# Nanobody replacements against UPF0122 protein GX864_03605

The target is UPF0122 protein GX864_03605 from the Terrabacteria group.

Target sequence, possibly a single domain: MEEIILLNELYDYYGELLTEKQRFYFEKYYFENLTMQEIAEIESVSKNAVSKQLDTIVKKLKDYEDKLKLKNKKENIRKIINKLDQEVQEEIEKHL

Starting nanobody, numbered sequentially along the chain: QVQLAESGGGLVQAGGSLRLSCAASGRTESLYSMGWFRQAPGKERDFVAGISLVYGDTYYADSVKGRFTITRDNYKNTLYLQMDSLKPEDTAVYYCKGAERDPSTGRYTIVWGQGTLVTVSS

This is the structural model for those sequences.
Amino acid sequence: MEEIILLNELYDYYGELLTEKQRFYFEKYYFENLTMQEIAEIESVSKNAVSKQLDTIVKKLKDYEDKLKLKNKKENIRKIINKLDQEVQEEIEKHL
Amino acid sequence: QVQLAESGGGLVQAGGSLRLSCAASGRTESLYSMGWFRQAPGKERDFVAGISLVYGDTYYADSVKGRFTITRDNYKNTLYLQMDSLKPEDTAVYYCKGAERDPSTGRYTIVWGQGTLVTVSS
């Protein structure tokens, strides 16, 4: 559960850095809930090849966050501004 | 709808060769990918080889790399599997498979042939 939420957030930040094919695999598996077998059948590859590709994609997304830290920075800023008036929070959120 | 028909199966001695054919008919322009799968008695259907019809990339199971070659004749809408250096472990019913993409919905539909038996004797 927490891993899926994390991956969805990372995909929002970094999905455009993936290839078109990598986005296809990620979206079919995580957003459309296709099984690895169903994806393998669509792509005409082995199920193991799908599993390895998904692992590679997940590692790439995590590596992007490790290096760029966009999610971590946004979360830290949100913790700080949570103490501010609602109107100020909303204005700052527009830029995150 | 796409229909798939396999042929070329049979009995062959270990070390021998066979070429399987899969003729596609009907709305073949909707095909996204094609491949070969096989099912030995009492086992699940396993991937053998596949080809992307959009990009032309080919894929092989580790157990057949270097021995099997997948090719396609676009003009004849026919998929081939050249099987060389056959082993008794290759004995199975071989199925041709296609994945169709519906351009109006974006959904994929899997189409299977009826299968062709390959028996490799020791």
């Amino acid at each position: 559960m927490e891993e899926i939420i994390l991956l969805n957030e990372l995909y929002d930040y970094y999905g455009e850095l993936l290839t078109e094919k990598q986005r296809f695999y990620f979206e079919k598996y995580y957003f459309e809930n296709l099984t690895m077998q169903e994806i393998a059948e669509i792509e005409s590859v082995s199920k193991n090849a799908v599993s390895k590709q998904l692992d590679t994609i997940v590692k790439k997304l995590k590596d992007y966050e490790d290096k760029l830290k966009l999610k971590n920075k946004k979360e830290n800023i949100r913790k700080i501004i949570n103490k501010l008036d609602q109107e100020v929070q909303e204005e700052i959120e527009k830029h995150l | 709808q796409v229909q798939l028909a396999e042929s070329g199966g049979g009995l062959v001695q270990a070390g021998g060769s066979l070429r399987l054919s899969c003729a596609a008919s009907g709305r073949t322009e909707s095909l996204y990918s094609m491949g070969w799968f096989r099912q030995a008695p009492g086992k699940e259907r396993d991937f053998v080889a596949g080809i992307s019809l959009v990009y032309g990339d080919t894929y092989y199971a580790d157990s057949v790399k270097g021995r099997f070659t997948i090719t396609r004749d676009n003009y004849k809408n026919t998929l081939y599997l050249q099987m060389d250096s056959l082993k008794p472990e290759d004995t199975a019913v071989y199925y041709c498979k296609g994945a169709e993409r519906d351009p109006s919905t974006g959904r994929y539909t899997i189409v299977w042939g009826q299968g062709t038996l390959v028996t490799v004797s020791s």

All structures and binding outcomes are predictions from modeled complexes, not measurements.

## Y32→F + S33→N

Mutant Y32→F + S33→N likely binds more loosely than the starting design, the first incumbent. These CDR1 replacements remove a ring hydroxyl and exchange serine for a larger amide. Neither design docks reliably, so contacts cannot explain the difference.

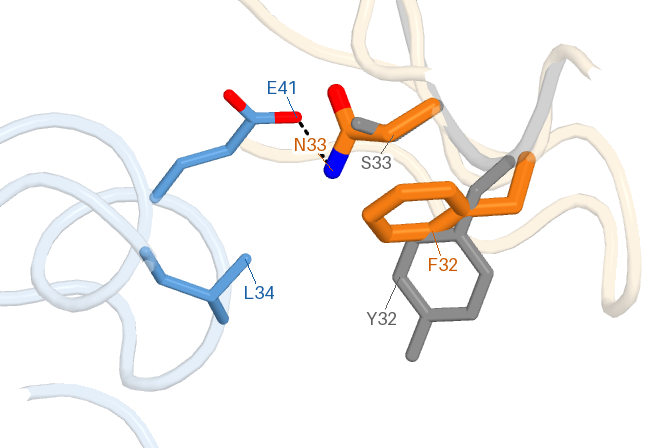
Y32→F + S33→N near target L34 and E41, with the old binder overlaid on the new pose (old side chains gray, new orange, target residues blue). Throughout, dashed lines are the polar contacts of just the one model drawn; only those that persist from model to model count as bonds in the text.

## Y32→G + Y108→M

The binding outlook for Y32→G + Y108→M is likely negative. CDR1 and CDR3 each lose an aromatic ring, which may reduce the surface available for packing, but the placement remains uncertain.

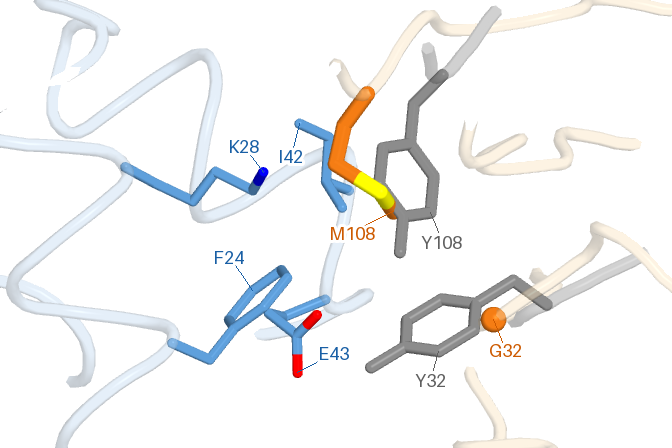
Y32→G + Y108→M with target F24, K28, I42 and E43.

## S33→H + K97→H

In the model, S33→H + K97→H underperforms the incumbent. Imidazole rings replace a small hydroxyl in CDR1 and a flexible, charged chain in CDR3. No dependable pose is available to show why.

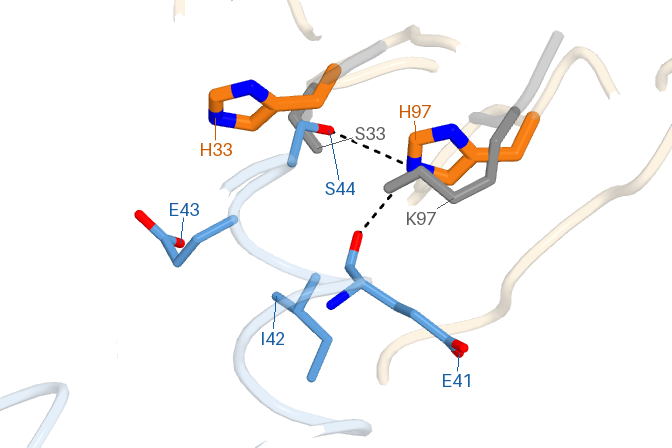
S33→H + K97→H with target E41, I42, E43 and S44.

## M34→S + Y108→M

According to the prediction, M34→S + Y108→M compromises binding. CDR1 loses hydrophobic bulk and CDR3 loses a ring. The interface stays undefined, and the effects cannot be separated.

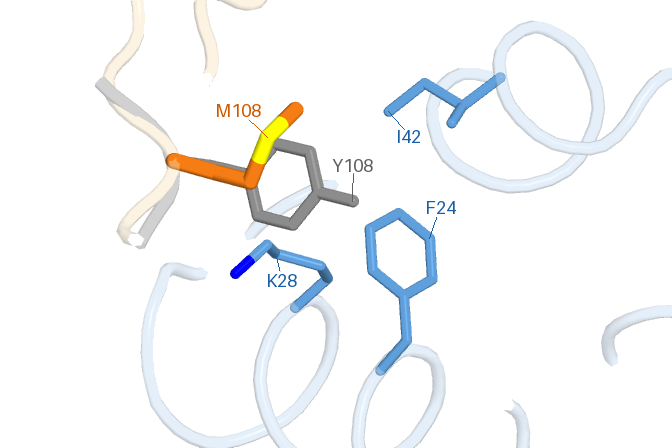
Y108→M near target F24, K28 and I42, with the old binder overlaid on the new pose.

## Y32→W

Introduced alone, Y32→W leaves the predicted affinity about the same. The larger CDR1 ring is tolerated but does not settle the binder into a position, and it is not retained.

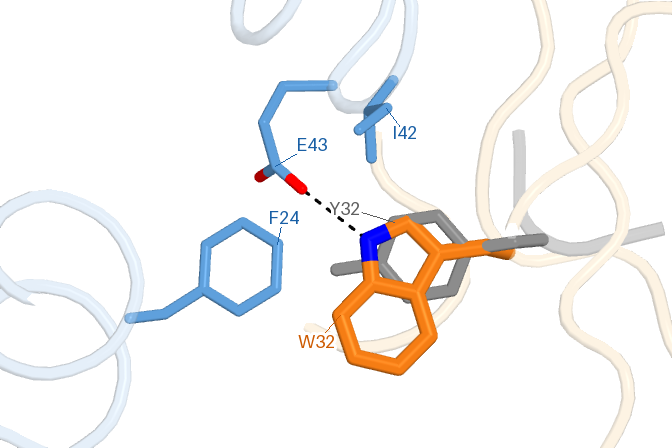
Y32→W with target F24, I42 and E43.

## Y59→W + Y108→V

Engineered into the incumbent, Y59→W + Y108→V is predicted to loosen binding. A CDR2 ring grows while a CDR3 ring gives way to a short, branched side chain. Docking is too uncertain to supply a cause.

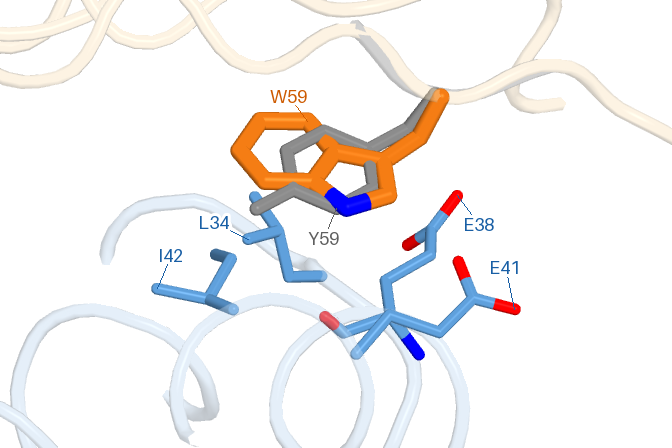
Y59→W near target L34, E38, E41 and I42, with the old binder overlaid on the new pose.

## Y59→F + Y108→R

Mutant Y59→F + Y108→R is likely a weaker binder than the incumbent. It removes a CDR2 hydroxyl and adds positive charge to CDR3, again without trustworthy contacts. The starting design remains the incumbent.

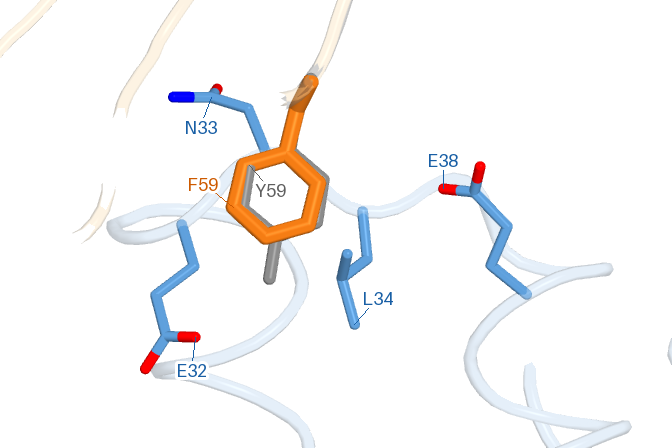
Y59→F near target E32, N33, L34 and E38, with the old binder overlaid on the new pose.

## M34→Q + Y108→F

For M34→Q + Y108→F, the predicted effect on binding is positive, and this mutant becomes the incumbent. A defined pose now emerges. In CDR3, F108 packs against target F24 and I42, a nonpolar helical surface that plausibly suits a ring without a hydroxyl. In CDR1, Q34 hydrogen-bonds to target loop residue S44 through its backbone, leaving the role of its side chain unclear. Neither replacement can be credited alone.

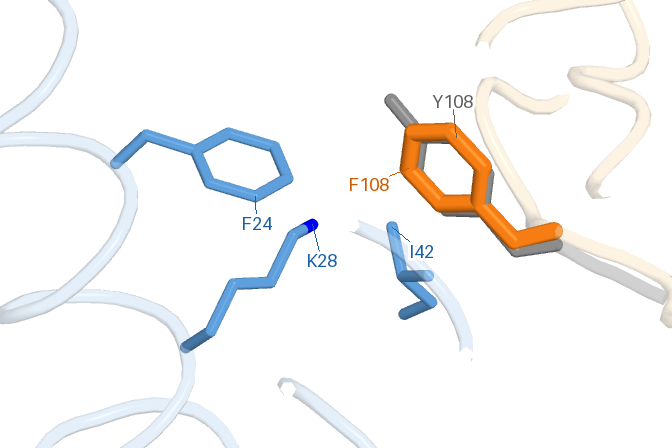
Y108→F with target F24, K28 and I42.

## Y32→W + Y55→R

Assessed computationally, Y32→W + Y55→R outperforms the incumbent and is carried forward. Binder Y32 lies against target I42 and E43, whereas W32 covers F24 and I42 and preserves the hydrogen bond to E43. In CDR2, Y55 only grazes target E20, but R55 rests against K21 and forms a salt bridge with E43. Binder S33 also gains packing with target E43, as does binder K97 with target E41.

Broader nonpolar coverage and charge pairing could both contribute. Y32→W is neutral alone in the starting design, but that poorly docked background does not establish its share here.

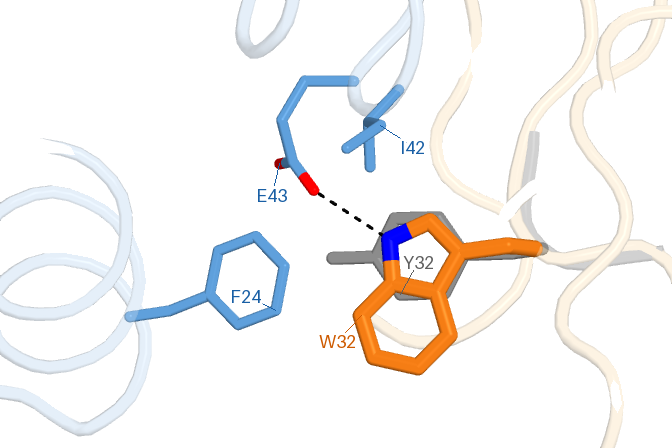
Y32→W with target F24, I42 and E43.

## K97→Q

Judging by the model, K97→Q boosts binding, making this mutant the incumbent. Like the lysine, Q97 in CDR3 hydrogen-bonds to target S44 and the backbone of E41, although it no longer packs against E41. Elsewhere, binder I110 gains contact with target I42, and binder D57 loses its salt bridge to target K21.

A neutral amide may satisfy these polar partners at a lower cost of shedding water than a charged amine. The shorter side chain may also let CDR3 sit closer to target I42.

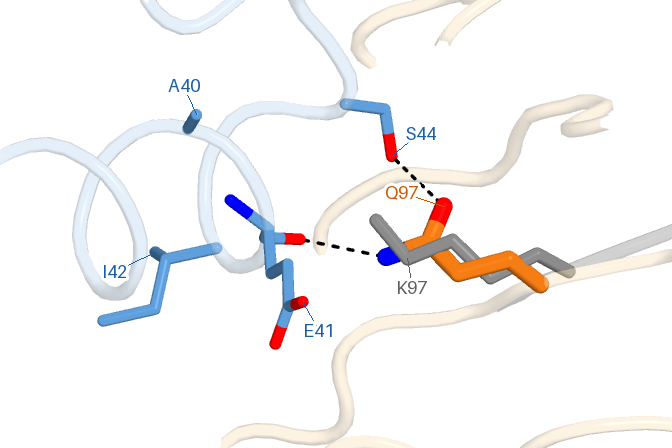
K97→Q with target A40, E41, I42 and S44.

## A99→K + I110→P

Placed in the binder, A99→K + I110→P gives a severely reduced predicted affinity. In the incumbent's CDR3, A99 touches target I42, and I110 lies against E41 and I42. The mutant has no reliable pose. Lysine may be too long and charged for this snug contact, and proline may distort the backbone.

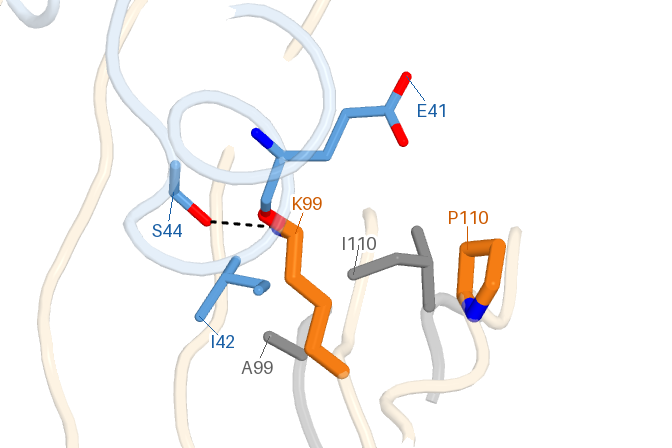
A99→K + I110→P with target E41, I42 and S44.

## Q97→Y + F108→Q

Built into the incumbent, Q97→Y + F108→Q is expected to loosen binding greatly. Before the change, binder Q97 hydrogen-bonds to target E41 and S44, while F108 packs against target F24, K28 and I42. Afterward the pose is indeterminate. A ring may crowd the polar site, and an amide is probably a poor partner for the nonpolar one.

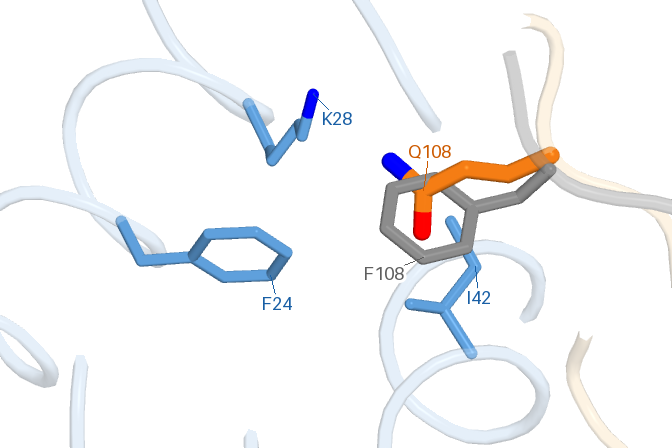
F108→Q near target F24, K28 and I42, with the mutant overlaid on the earlier pose.

## S33→A + F108→V

Mutant S33→A + F108→V likely binds far more loosely than the incumbent. Binder S33 packs against target E43 and hydrogen-bonds to S44 and the I42 backbone. Alanine lacks its hydroxyl, and valine is probably too short to span target F24, K28 and I42 as F108 does. Either loss could explain why the mutant no longer docks convincingly.

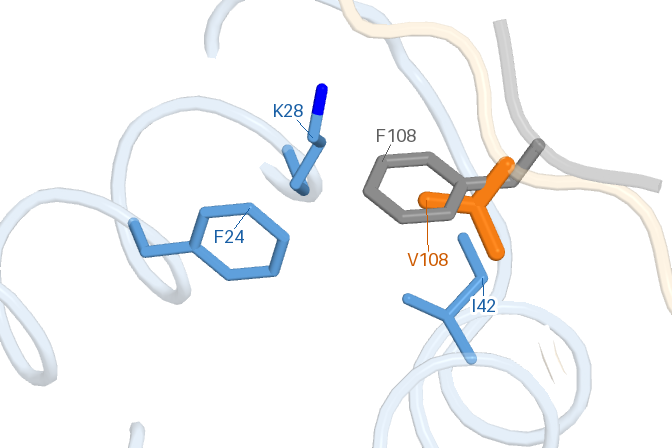
F108→V near target F24, K28 and I42, with the mutant overlaid on the earlier pose.

## F108→Y + I110→V

The predicted binding outlook for F108→Y + I110→V is negative, although less so than for the preceding mutant. Y108 keeps the ring's contacts with target F24, K28 and I42. V110 still touches target E41 but no longer reaches I42. That lost packing is a plausible cause, though a penalty from the added hydroxyl cannot be excluded.

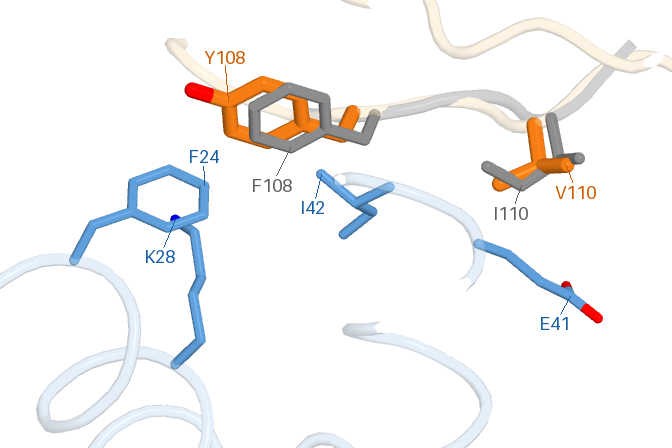
F108→Y + I110→V with target F24, K28, E41 and I42.

## G50→P + Q97→H

As modeled, G50→P + Q97→H falls far short of the incumbent and loses the defined pose. G50 in CDR2 just brushes target S44, where proline would add bulk and constrain the backbone. Histidine can form hydrogen bonds, but its rigid ring may not reproduce those from Q97 to target E41 and S44.

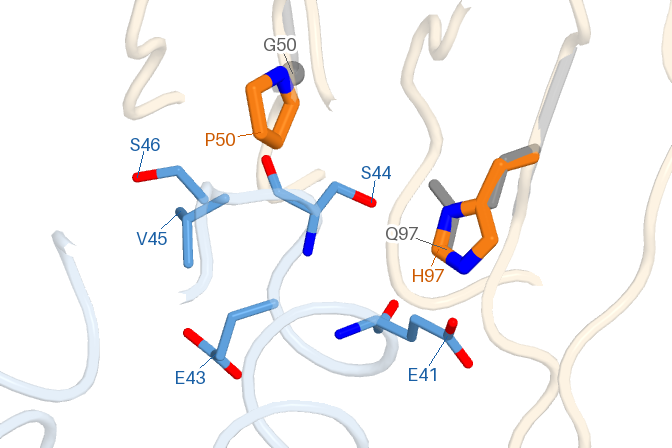
G50→P + Q97→H near target E41, E43, S44, V45 and S46, with the mutant overlaid on the earlier pose.

## S33→H + G35→L

By prediction, S33→H + G35→L badly compromises binding. In the incumbent's CDR1, S33 fits against target I42, E43 and S44, and G35 makes glancing contact with S44. The mutant cannot be placed with confidence, suggesting that there is too little room for one or both larger side chains.

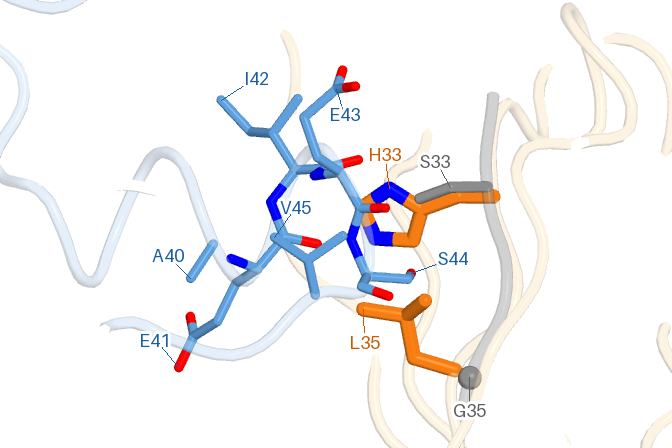
S33→H + G35→L near target A40, E41, I42, E43, S44 and V45, with the mutant overlaid on the earlier pose.

## S104→V

Introduced into CDR3, S104→V roughly conserves the predicted affinity. Neither residue contacts the target consistently, which probably explains the tolerance. The incumbent is unchanged.

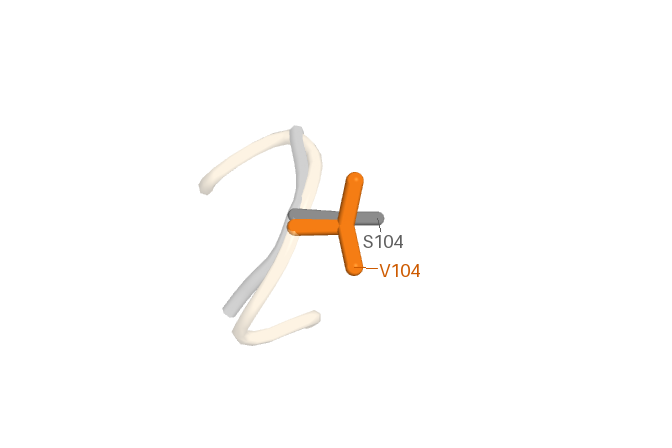
S104→V, with no target residue close enough to be drawn.

## Final design and target preferences

The best design carries Y32→W + M34→Q + Y55→R + K97→Q + Y108→F. It is predicted to bind far better than the starting nanobody, with moderate confidence in the modeled interface.

Final sequence: QVQLAESGGGLVQAGGSLRLSCAASGRTESLWSQGWFRQAPGKERDFVAGISLVRGDTYYADSVKGRFTITRDNYKNTLYLQMDSLKPEDTAVYYCQGAERDPSTGRFTIVWGQGTLVTVSS

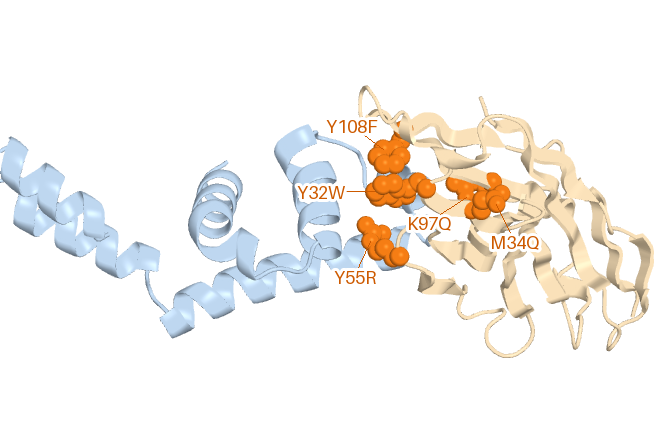
The final complex, with the target pale blue, the binder pale orange and side chains that differ from the start as orange spheres.

The predictions favor nonpolar coverage of target F24 and I42. Binder W32 and F108 supply aromatic rings, while a small A99 and a full-length isoleucine at 110 surround target I42.

Along target E41 to S44, the models favor neutral hydrogen-bonding groups: binder S33, Q97 and the backbone of Q34. Positive charge suits binder position 55, where arginine pairs with target E20 and E43 in the final complex. Binder Y59 hydrogen-bonds to target K21 and packs against V45, and framework F47 covers target S44 to S46.

The predictions argue against bulk at binder positions 33, 35 and 99, rings at 97, proline at 50 or 110, shortening I110, and losing the ring at 108. These cautions come from paired replacements, so each individual cost remains an inference.